The target is the FAD-binding FR-type domain of nitrate reductase [NADPH] from Fusarium oxysporum.

Target sequence: KTWSKAILDKKTSISPDTKIFSFKLNHEAQKIGLPTGQHLMMRLRDPATREAIIRSYTPYSDGSDCGRLDILIKIYYDTPQRKGGVMTQALDALPIGHWVDFKGPTGKFVYH

Starting antibody Fv: VH: EVQLVESGGGLVQPGGSLRLSCAASGLTLEKYIMRWVRQAPGKGLEWVSLIINPDIKSYADSVKGRFIISRHNSKNILYLQMNSLRAEDTAVYFCARFRVTRALDVWGQGTAVTVSA VL: DIQLTQSPSFLSASVGDRVTITCRASQGIYSDLAWYQQKPGRAPKLLIYAASKLQSGVPSRFSGSGSGTVFTLTISSLQPEDFATYYCQQDKDPPYTFGQGTKLEIK

Here is the predicted structure of the unmutated complex.
Amino acid sequence: KTWSKAILDKKTSISPDTKIFSFKLNHEAQKIGLPTGQHLMMRLRDPATREAIIRSYTPYSDGSDCGRLDILIKIYYDTPQRKGGVMTQALDALPIGHWVDFKGPTGKFVYH
Amino acid sequence: EVQLVESGGGLVQPGGSLRLSCAASGLTLEKYIMRWVRQAPGKGLEWVSLIINPDIKSYADSVKGRFIISRHNSKNILYLQMNSLRAEDTAVYFCARFRVTRALDVWGQGTAVTVSA
Amino acid sequence: DIQLTQSPSFLSASVGDRVTITCRASQGIYSDLAWYQQKPGRAPKLLIYAASKLQSGVPSRFSGSGSGTVFTLTISSLQPEDFATYYCQQDKDPPYTFGQGTKLEIK
């Protein structure tokens, strides 16, 4: 599989540390169906180090629009005692209209 | 046909408790962010609480620690447990469906709660 | 908290008039604003989402515009059934505040 681009369209805060990040998919990616319980890999560049950050996320789906990807994320902020999450803080800093790369699905969903 | 129907409102004394229900038909509550919104008599609208899957909940500061939102997935009913009620909690309470990028697109008709000595 | 201030709070207009209601946010909310109509004794009804998108089943005389901090709801030709109170709401950050409302009465 190859990386596809998704454009950050909306950030919806749920609590002080939890947000839904909504992305608009490119034309090719809009054809992809995603079964419940599968993961996507997301990639973006750390603005401080310029290194790639790659993490797996499970999409949230409310059945609203085709061609959109919603991800529910808890953001782990830096505190005086601990470093936070590199990806989640980078996503929180990403301006609306900027993009990330995504690739998937990679997980398994097993019926018994 | 999508419908949300609230029930369980009534008259209650300050310090009392009440549980509101929101029964859904034509939609599966588990799939959506659900919100409670209230409206005091003659006043505007105020967000109260939300729940999403997985079991993530958020509350307005005015009700935090007193109100508990929950959902029974197999019965398709949303609940709002209201404890330590105060006069300022007097309102009509609406449940509503929130869709990301689509706002609150389905509302119930509301259930009235009066908190009075 | 993000405060939303609507203007005017009260509006009297005639059938056929063009009506504009403004919602001003105390801080930037991108396009994360919705408009609702509420008639007495009734639940709110969604009119506009994402600042400018018309909800399905809402007449095309309703339109929304704006981004950032200033938003408008426009009714291009007022009809008798448009007598109601109108609310804006932001959904960017909790608490998901509503404007104080604009009561629209027909002359």
């Amino acid at each position: 599989k190859t990386w596809s681009k998704a454009i950050l369209d909306k950030k919806t805060s749920i609590s002080p540390d939890t947000k839904i990040f909504s992305f608009k998919l490119n034309h090719e990616a809009q054809k992809i169906g995603l079964p419940t319980g599968q993961h996507l890999m997301m990639r973006l560049r750390d603005p401080a180090t310029r290194e790639a950050i790659i993490r797996s996320y499970t999409p949230y789906s409310d059945g609203s629009d085709c061609g959109r990807l919603d991800i529910l994320i808890k953001i782990y902020y830096d505190t005086p005692q601990r470093k936070g999450g590199v990806m989640t803080q980078a996503l929180d800093a990403l301006p609306i209209g900027h993009w990330v790369d995504f690739k998937g699905p990679t997980g398994k969903f097993v019926y018994h | 046909e999508v419908q949300l129907v609230e029930s369980g409102g009534g008259l209650v004394q300050p310090g009392g408790s009440l549980r509101l229900s929101c029964a859904a038909s034509g939609l599966t509550l588990e799939k959506y962010i659900m919100r409670w919104v209230r409206q005091a008599p003659g006043k505007g609208l105020e967000w109260v609480s939300l729940i999403i899957n997985p079991d993530i909940k958020s509350y307005a500061d005015s009700v935090k620690g007193r109100f508990i939102i929950s959902r029974h997935n197999s019965k398709n009913i949303l609940y709002l447990q209201m404890n330590s009620l105060r006069a300022e909690d007097t309102a009509v309470y609406f449940c509503a469906r929130f869709r990301v990028t689509r706002a609150l697109d389905v509302w119930g008709q509301g259930t009235a709660v009066t908190v009075s000595a | 908290d993000i405060q939303l201030t609507q203007s005017p709070s009260f509006l009297s207009a005639s059938v056929g008039d063009r009506v504009t209601i403004t919602c001003r946010a105390s801080q930037g909310i991108y396009s994360d604003l919705a408009w609702y109509q509420q008639k007495p004794g009734r639940a709110p009804k969604l009119l506009i989402y994402a600042a400018s998108k018309l909800q399905s089943g809402v007449p095309s005389r309703f339109s929304g515009s704006g981004s950032g901090t200033v938003f408008t709801l426009t009714i291009s030709s007022l009809q008798p059934e448009d007598f109601a109170t109108y609310y804006c709401q932001q959904d960017k950050d909790p608490p998901y505040t509503f404007g104080q409302g604009t009561k629209l009465e027909i002359k």

The site comprises target strand residues K10 to S15, T18, I20, S22, R68, D70 and L72, and loop residues P16, Y60 to D65 and I96. Numbering runs sequentially along each chain, and binder residues are marked heavy-chain or light-chain. No binder here has been made or assayed; structures and outcomes alike are computed. Each variant builds on the best so far, called the working design, and is compared with it.

## Variant 1

Light-chain D91->Y replaces an aspartate that forms a salt bridge with target K10. The swap likely makes a far looser binder, with no reliable placement on the target. Lost charge pairing or added bulk may be responsible.

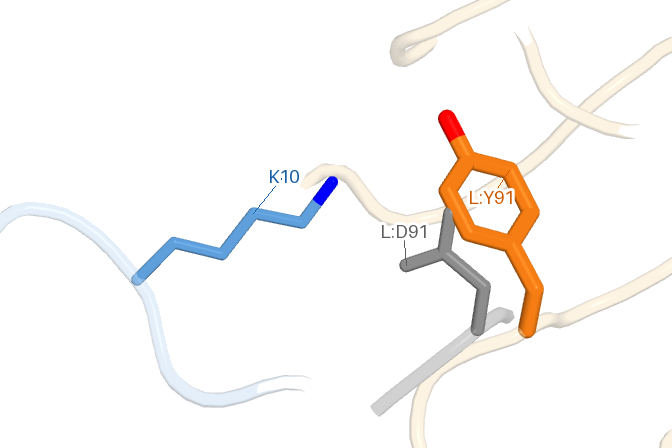
Light-chain D91->Y beside target K10, with the old side chain gray, the new one orange and the target blue. The close-ups each come from a single predicted structure, whose polar contacts are dashed; the text goes by what most predictions agree on, which may be fewer bonds.

## Variant 2

Heavy-chain R102->Y removes a salt bridge to target D65. It leaves the predicted hold far looser, and no clear pose emerges. A rigid ring may fit this polar loop less well than a flexible arginine.

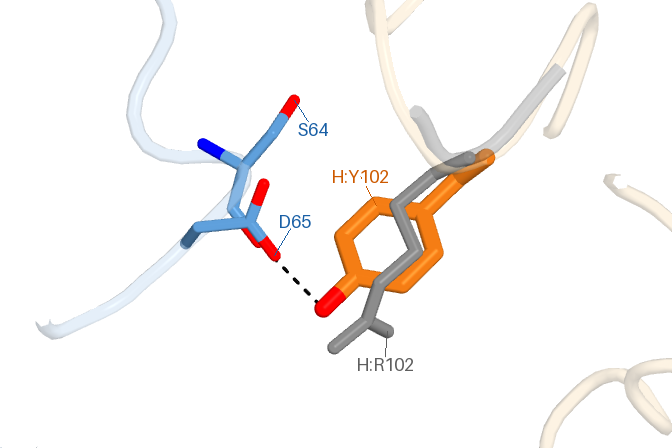
Heavy-chain R102->Y with target S64 and D65.

## Variant 3

Light-chain Y30->L, D91->E and Y96->A change residues that meet target I96, K10 and the S13 backbone, respectively. Together they greatly destabilize the modelled complex. Glutamate preserves the charge, but without a dependable structure the cause stays open.

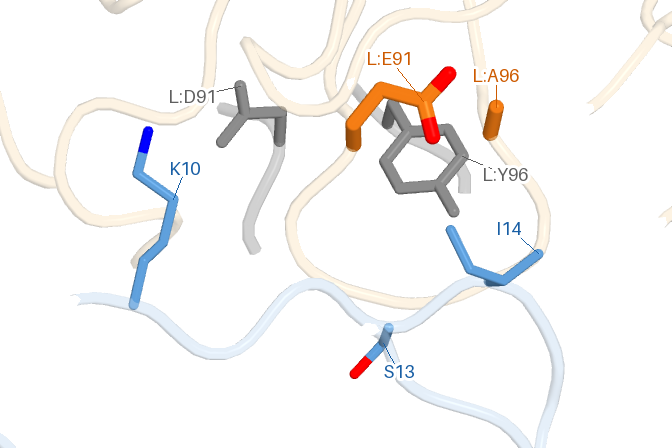
Light-chain D91->E and Y96->A with target K10, S13 and I14.

## Variant 4

Heavy-chain L50->I and R99->G alter packing against target I14 and against D62 and S64, while light-chain Y30->W enlarges the ring on target I96. The binder likely becomes far looser, and its placement is uncertain. Glycine may make its loop too flexible, though no swap is isolated.

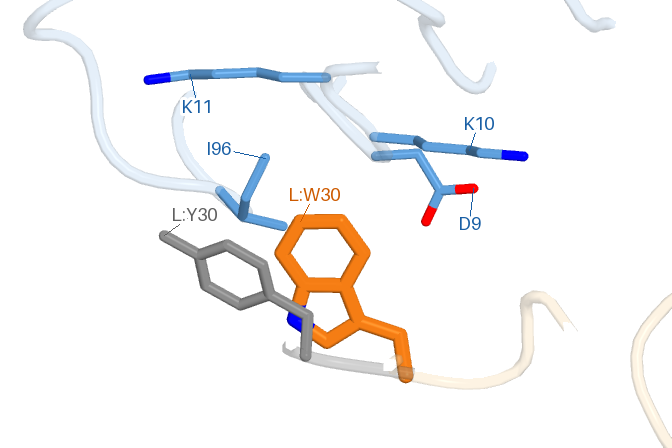
Light-chain Y30->W with target D9, K10, K11 and I96.

## Variant 5

Heavy-chain I52->F, F98->A and R102->Y come together. The isoleucine rests on target I14 and L72, the phenylalanine has no steady partner, and the arginine pairs with target D65. The predicted hold is far looser, with no settled pose. The arginine swap, already damaging alone, could account for this.

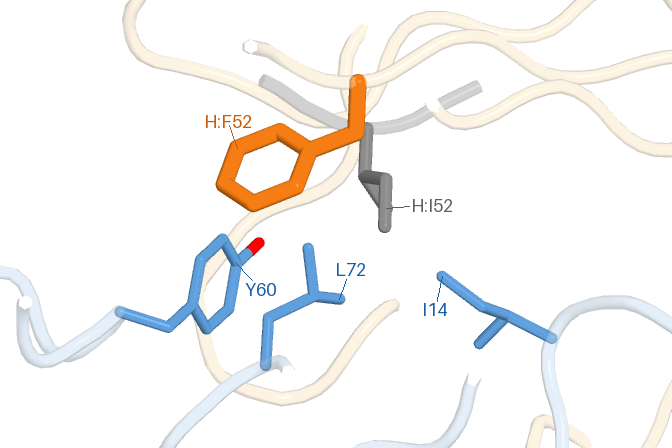
Heavy-chain I52->F with target I14, Y60 and L72.

## Variant 6

Light-chain P94->F replaces a proline lying against target S13 and I14. The swap stabilizes the modelled complex and is the first to enter the working design. The ring keeps both contacts and reaches target S15 and P16, probably burying more surface. Heavy-chain R99 also gains a hydrogen bond to the target G63 backbone, while light-chain D93 trades its bond to target S13 for packing.

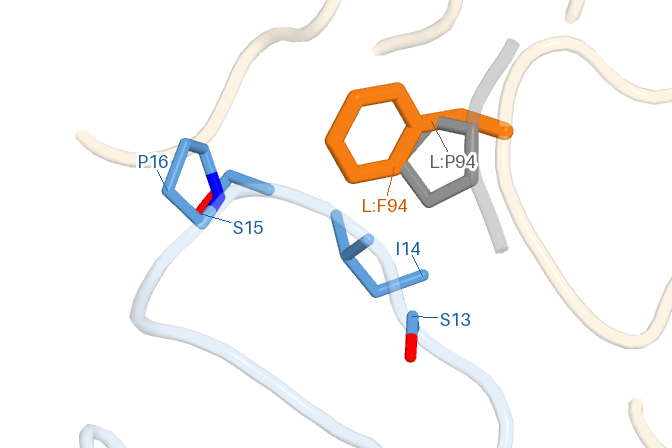
Light-chain P94->F with target S13 to P16.

## Variant 7

Heavy-chain Y32->F, L50->F and F98->V change residues that respectively rest on target D62, rest on I14 and graze D62. They likely make a far looser binder. No trustworthy pose remains, so crowding near target I14 is only a guess.

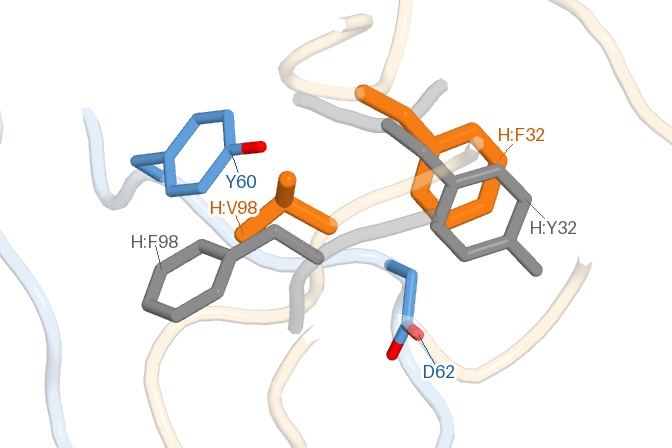
Heavy-chain Y32->F and F98->V with target Y60 and D62.

## Variant 8

Heavy-chain I56->V shortens a side chain on target T18 and L72. Light-chain D32->Q and D93->N neutralize acids, the former salt-bridged to target K10 and the latter touching S13. The predicted hold is tighter, and all three swaps are kept.

The glutamine still lies against target K10 and adds a hydrogen bond to T12, the asparagine stays on S13, and the valine makes only glancing contacts. The new bond plausibly helps, but the credit cannot be divided.

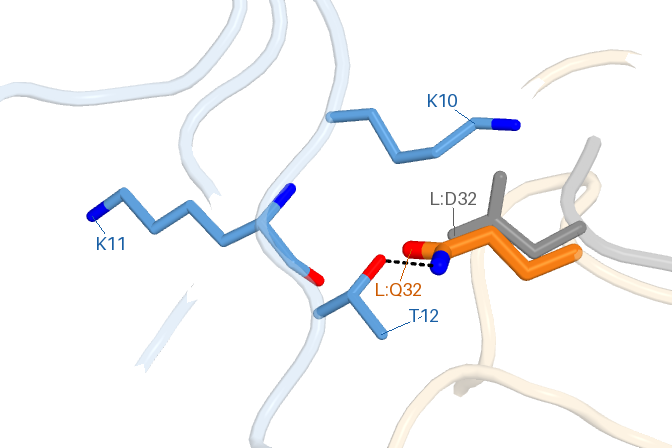
Light-chain D32->Q with target K10, K11 and T12.

## Variant 9

Light-chain Y30->R replaces the ring on target I96. The modelled complex is about as stable as before, and the swap is not kept. Arginine covers the same residue, suggesting that its long carbon stem can stand in for the ring.

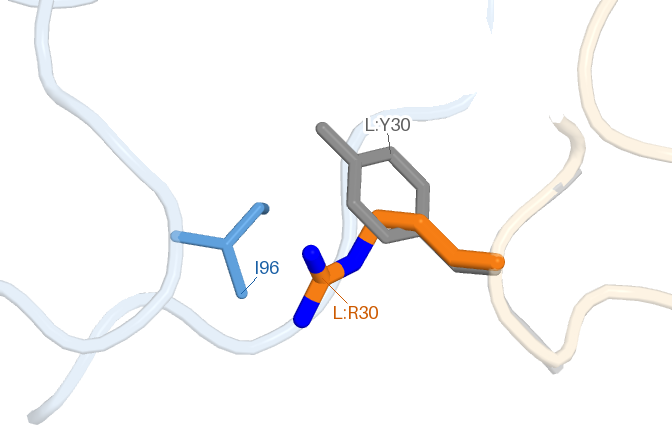
Light-chain Y30->R with target I96.

## Variant 10

Heavy-chain R99->T changes a residue that touches target D62 and bonds to S64. Light-chain Q32->D and Y96->S replace hydrogen-bond partners of target T12 and the S13 backbone. The binder likely becomes far looser, with no credible pose. All three side chains are shorter and may fail to reach their partners.

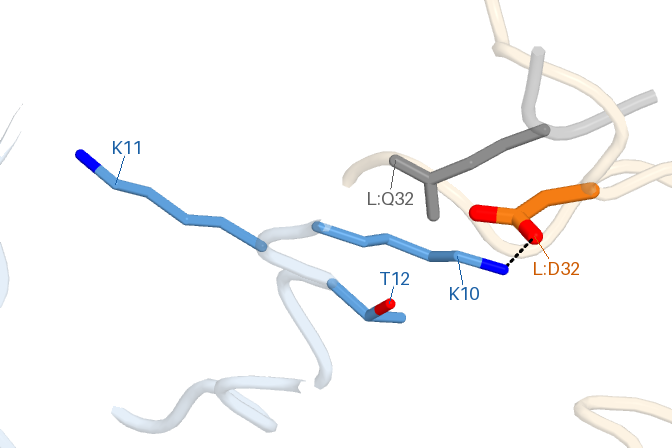
Light-chain Q32->D with target K10, K11 and T12.

## Variant 11

Heavy-chain S58->Y and light-chain Y96->V replace residues bonded to the target backbone at I14 and S13, while heavy-chain F98->K changes one without steady contact. The predicted hold is far looser, and the placement is unresolved. Tyrosine may be too large for the serine's space, though either other swap could be responsible.

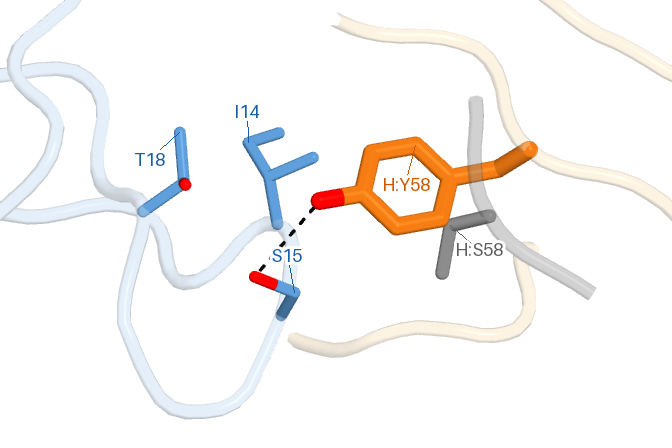
Heavy-chain S58->Y with target I14, S15 and T18.

## Variant 12

Heavy-chain N53->R changes a residue that only brushes target L72. It leaves the computed stability essentially unchanged and is not kept. Arginine makes the same faint contact, so the position probably contributes little.

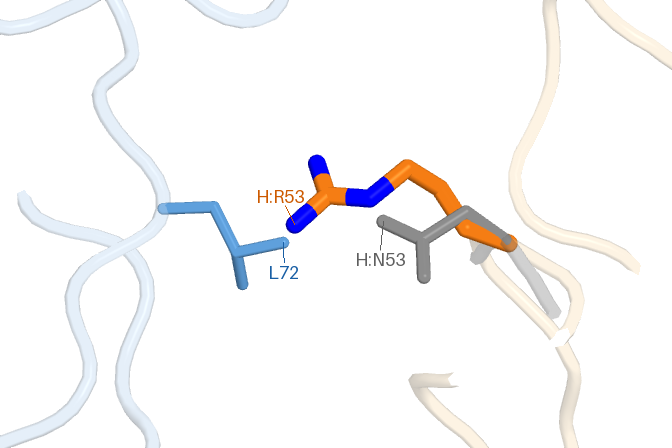
Heavy-chain N53->R with target L72.

## Variant 13

Heavy-chain R102->H replaces the partner of target D65. Light-chain Q32->E charges the residue on target K10 and T12, and light-chain D91->L replaces an acid that now merely skims target T12. The set likely makes a far looser binder, and no reliable contacts remain to explain why.

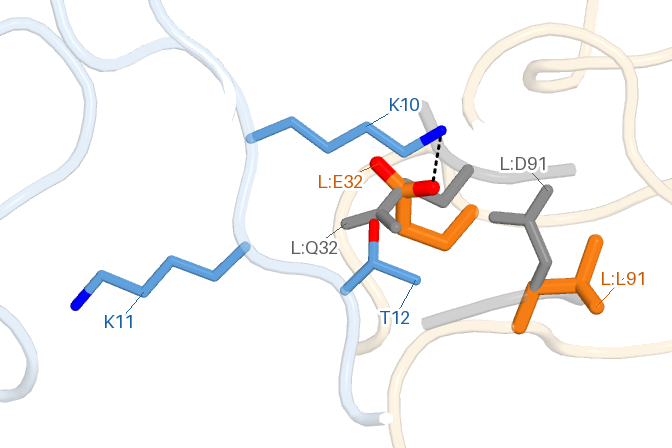
Light-chain Q32->E and D91->L with target K10, K11 and T12.

## Variant 14

Heavy-chain I33->L, I52->F and T101->N are combined. The first isoleucine touches target Y60 and shares a backbone hydrogen bond with it, the second rests on I14 and L72, and the threonine bonds to S64 and touches R68. The predicted hold is tighter, and this becomes the working design.

Leucine now covers target I14, while phenylalanine spans Y60 and L72. The asparagine, whose amide can both donate and accept hydrogen bonds, links target K10, S64 and D70. Heavy-chain V56 settles onto target I14 and T18. Together these gains appear to outweigh the loss of the salt bridge between heavy-chain R102 and target D65.

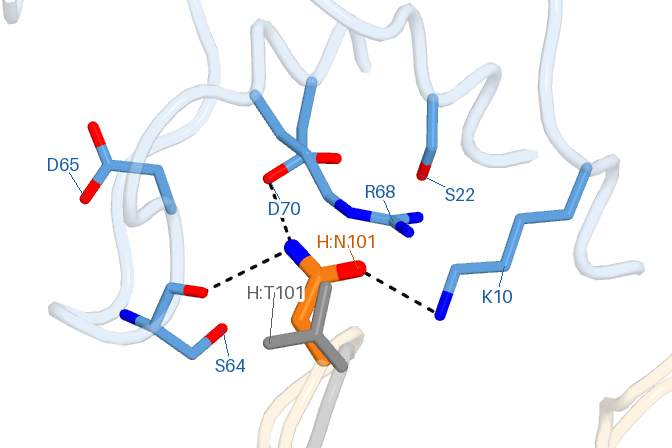
Heavy-chain T101->N with target K10, S64, R68 and D70.

## Variant 15

Heavy-chain K31->W, N101->W and R102->L replace a lysine grazing target Y60 to D62, the newly bonded asparagine, and an arginine resting on target S64. They destabilize the modelled complex and are dropped.

Heavy-chain W31 makes a backbone hydrogen bond with target Y60. Heavy-chain W101 packs broadly and still bonds to target D70, but no longer to K10 or S64, and the leucine finds no steady partner. Extra packing seemingly fails to repay the lost polar contacts.

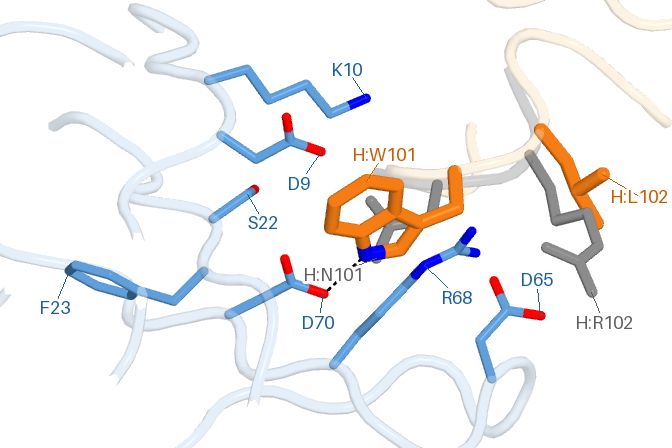
Heavy-chain N101->W and R102->L with target K10, D65, R68 and D70.

## Variant 16

Heavy-chain Y32->W and F52->R change rings on target D62 and on Y60 and L72, while light-chain F94->M changes the ring along target S13 to P16. The binder likely becomes far looser, without a convincing pose. Placing a charge against a nonpolar patch is one possible cause.

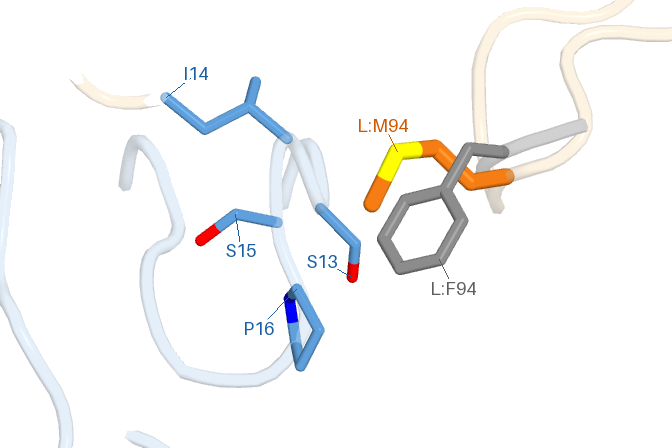
Light-chain F94->M, laid onto the earlier design's pose, with target S13 to P16.

## Variant 17

Heavy-chain N101->T and light-chain Q32->D undo the amides bonded to target K10, S64 and D70, and to K11 and T12. Light-chain K92->L changes a residue paired backbone to backbone with target S13. The predicted hold is far looser.

The backbone pairing survives, threonine bonds to target D65, and salt bridges to target K10 and D65 return. This suggests that the amides' hydrogen bonds are worth more than those charge pairs, although the leucine may share the blame.

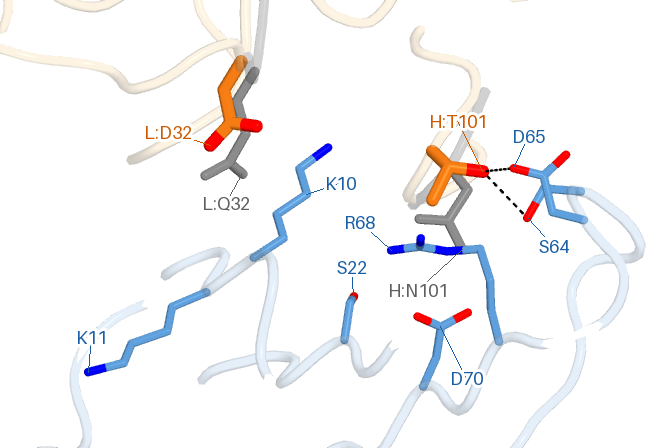
Heavy-chain N101->T and light-chain Q32->D with target K10, K11, S64, D65 and D70.

## Variant 18

Light-chain Y96->F removes the hydroxyl bonded to the target S13 backbone. The computed stability stays about the same, and the swap is not kept. The ring lies against target T12 and I14, and light-chain F94 gains a backbone bond to target S13, which may compensate.

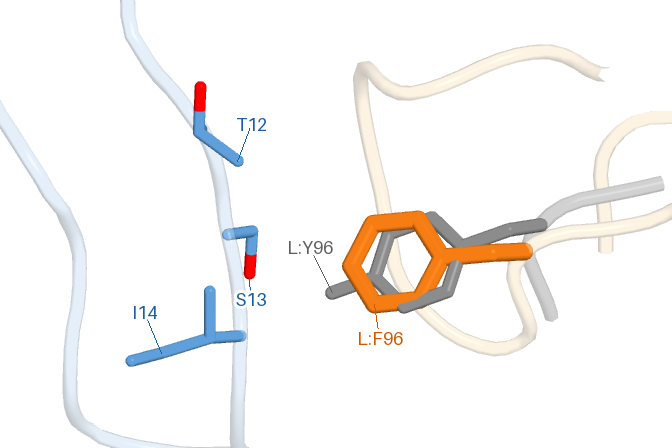
Light-chain Y96->F with target T12, S13 and I14.

## What the predictions favor

The best design is variant 14, predicted to bind far better than the start. It carries heavy-chain I33->L, I52->F, I56->V and T101->N, with light-chain D32->Q, D93->N and P94->F.

Final sequence: VH: EVQLVESGGGLVQPGGSLRLSCAASGLTLEKYLMRWVRQAPGKGLEWVSLIFNPDVKSYADSVKGRFIISRHNSKNILYLQMNSLRAEDTAVYFCARFRVNRALDVWGQGTAVTVSA VL: DIQLTQSPSFLSASVGDRVTITCRASQGIYSQLAWYQQKPGRAPKLLIYAASKLQSGVPSRFSGSGSGTVFTLTISSLQPEDFATYYCQQDKNFPYTFGQGTKLEIK

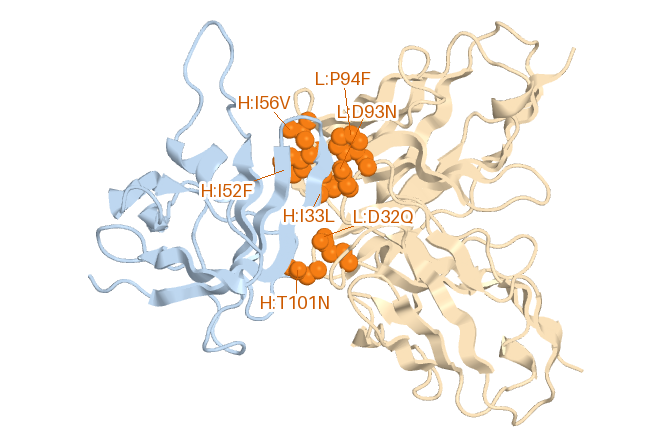
The final complex, with the target pale blue, the binder pale orange and side chains changed from the start as orange spheres.

The predictions favor nonpolar cover over target I14, P16, Y60 and L72, supplied by heavy-chain L33, L50, F52 and V56 and by light-chain F94, the only gain traced to a single swap. Heavy-chain S58 and light-chain K92 and Y96 bond to the target backbone at S13 and I14. At light-chain 96, the ring appears to matter more than the hydroxyl.

Around target K10, T12, S64 and D70, they favor neutral amides at heavy-chain 101 and light-chain 32, with heavy-chain R99 and V100 holding the neighboring target loop. Light-chain 30 and heavy-chain 53 tolerate arginine without benefit.

They argue against tyrosine at light-chain 91 or heavy-chain 102. Less certainly, since the swaps come in groups, they also disfavor small residues at light-chain 96, charge at heavy-chain 52, and bulk in place of hydrogen bonds at heavy-chain 101.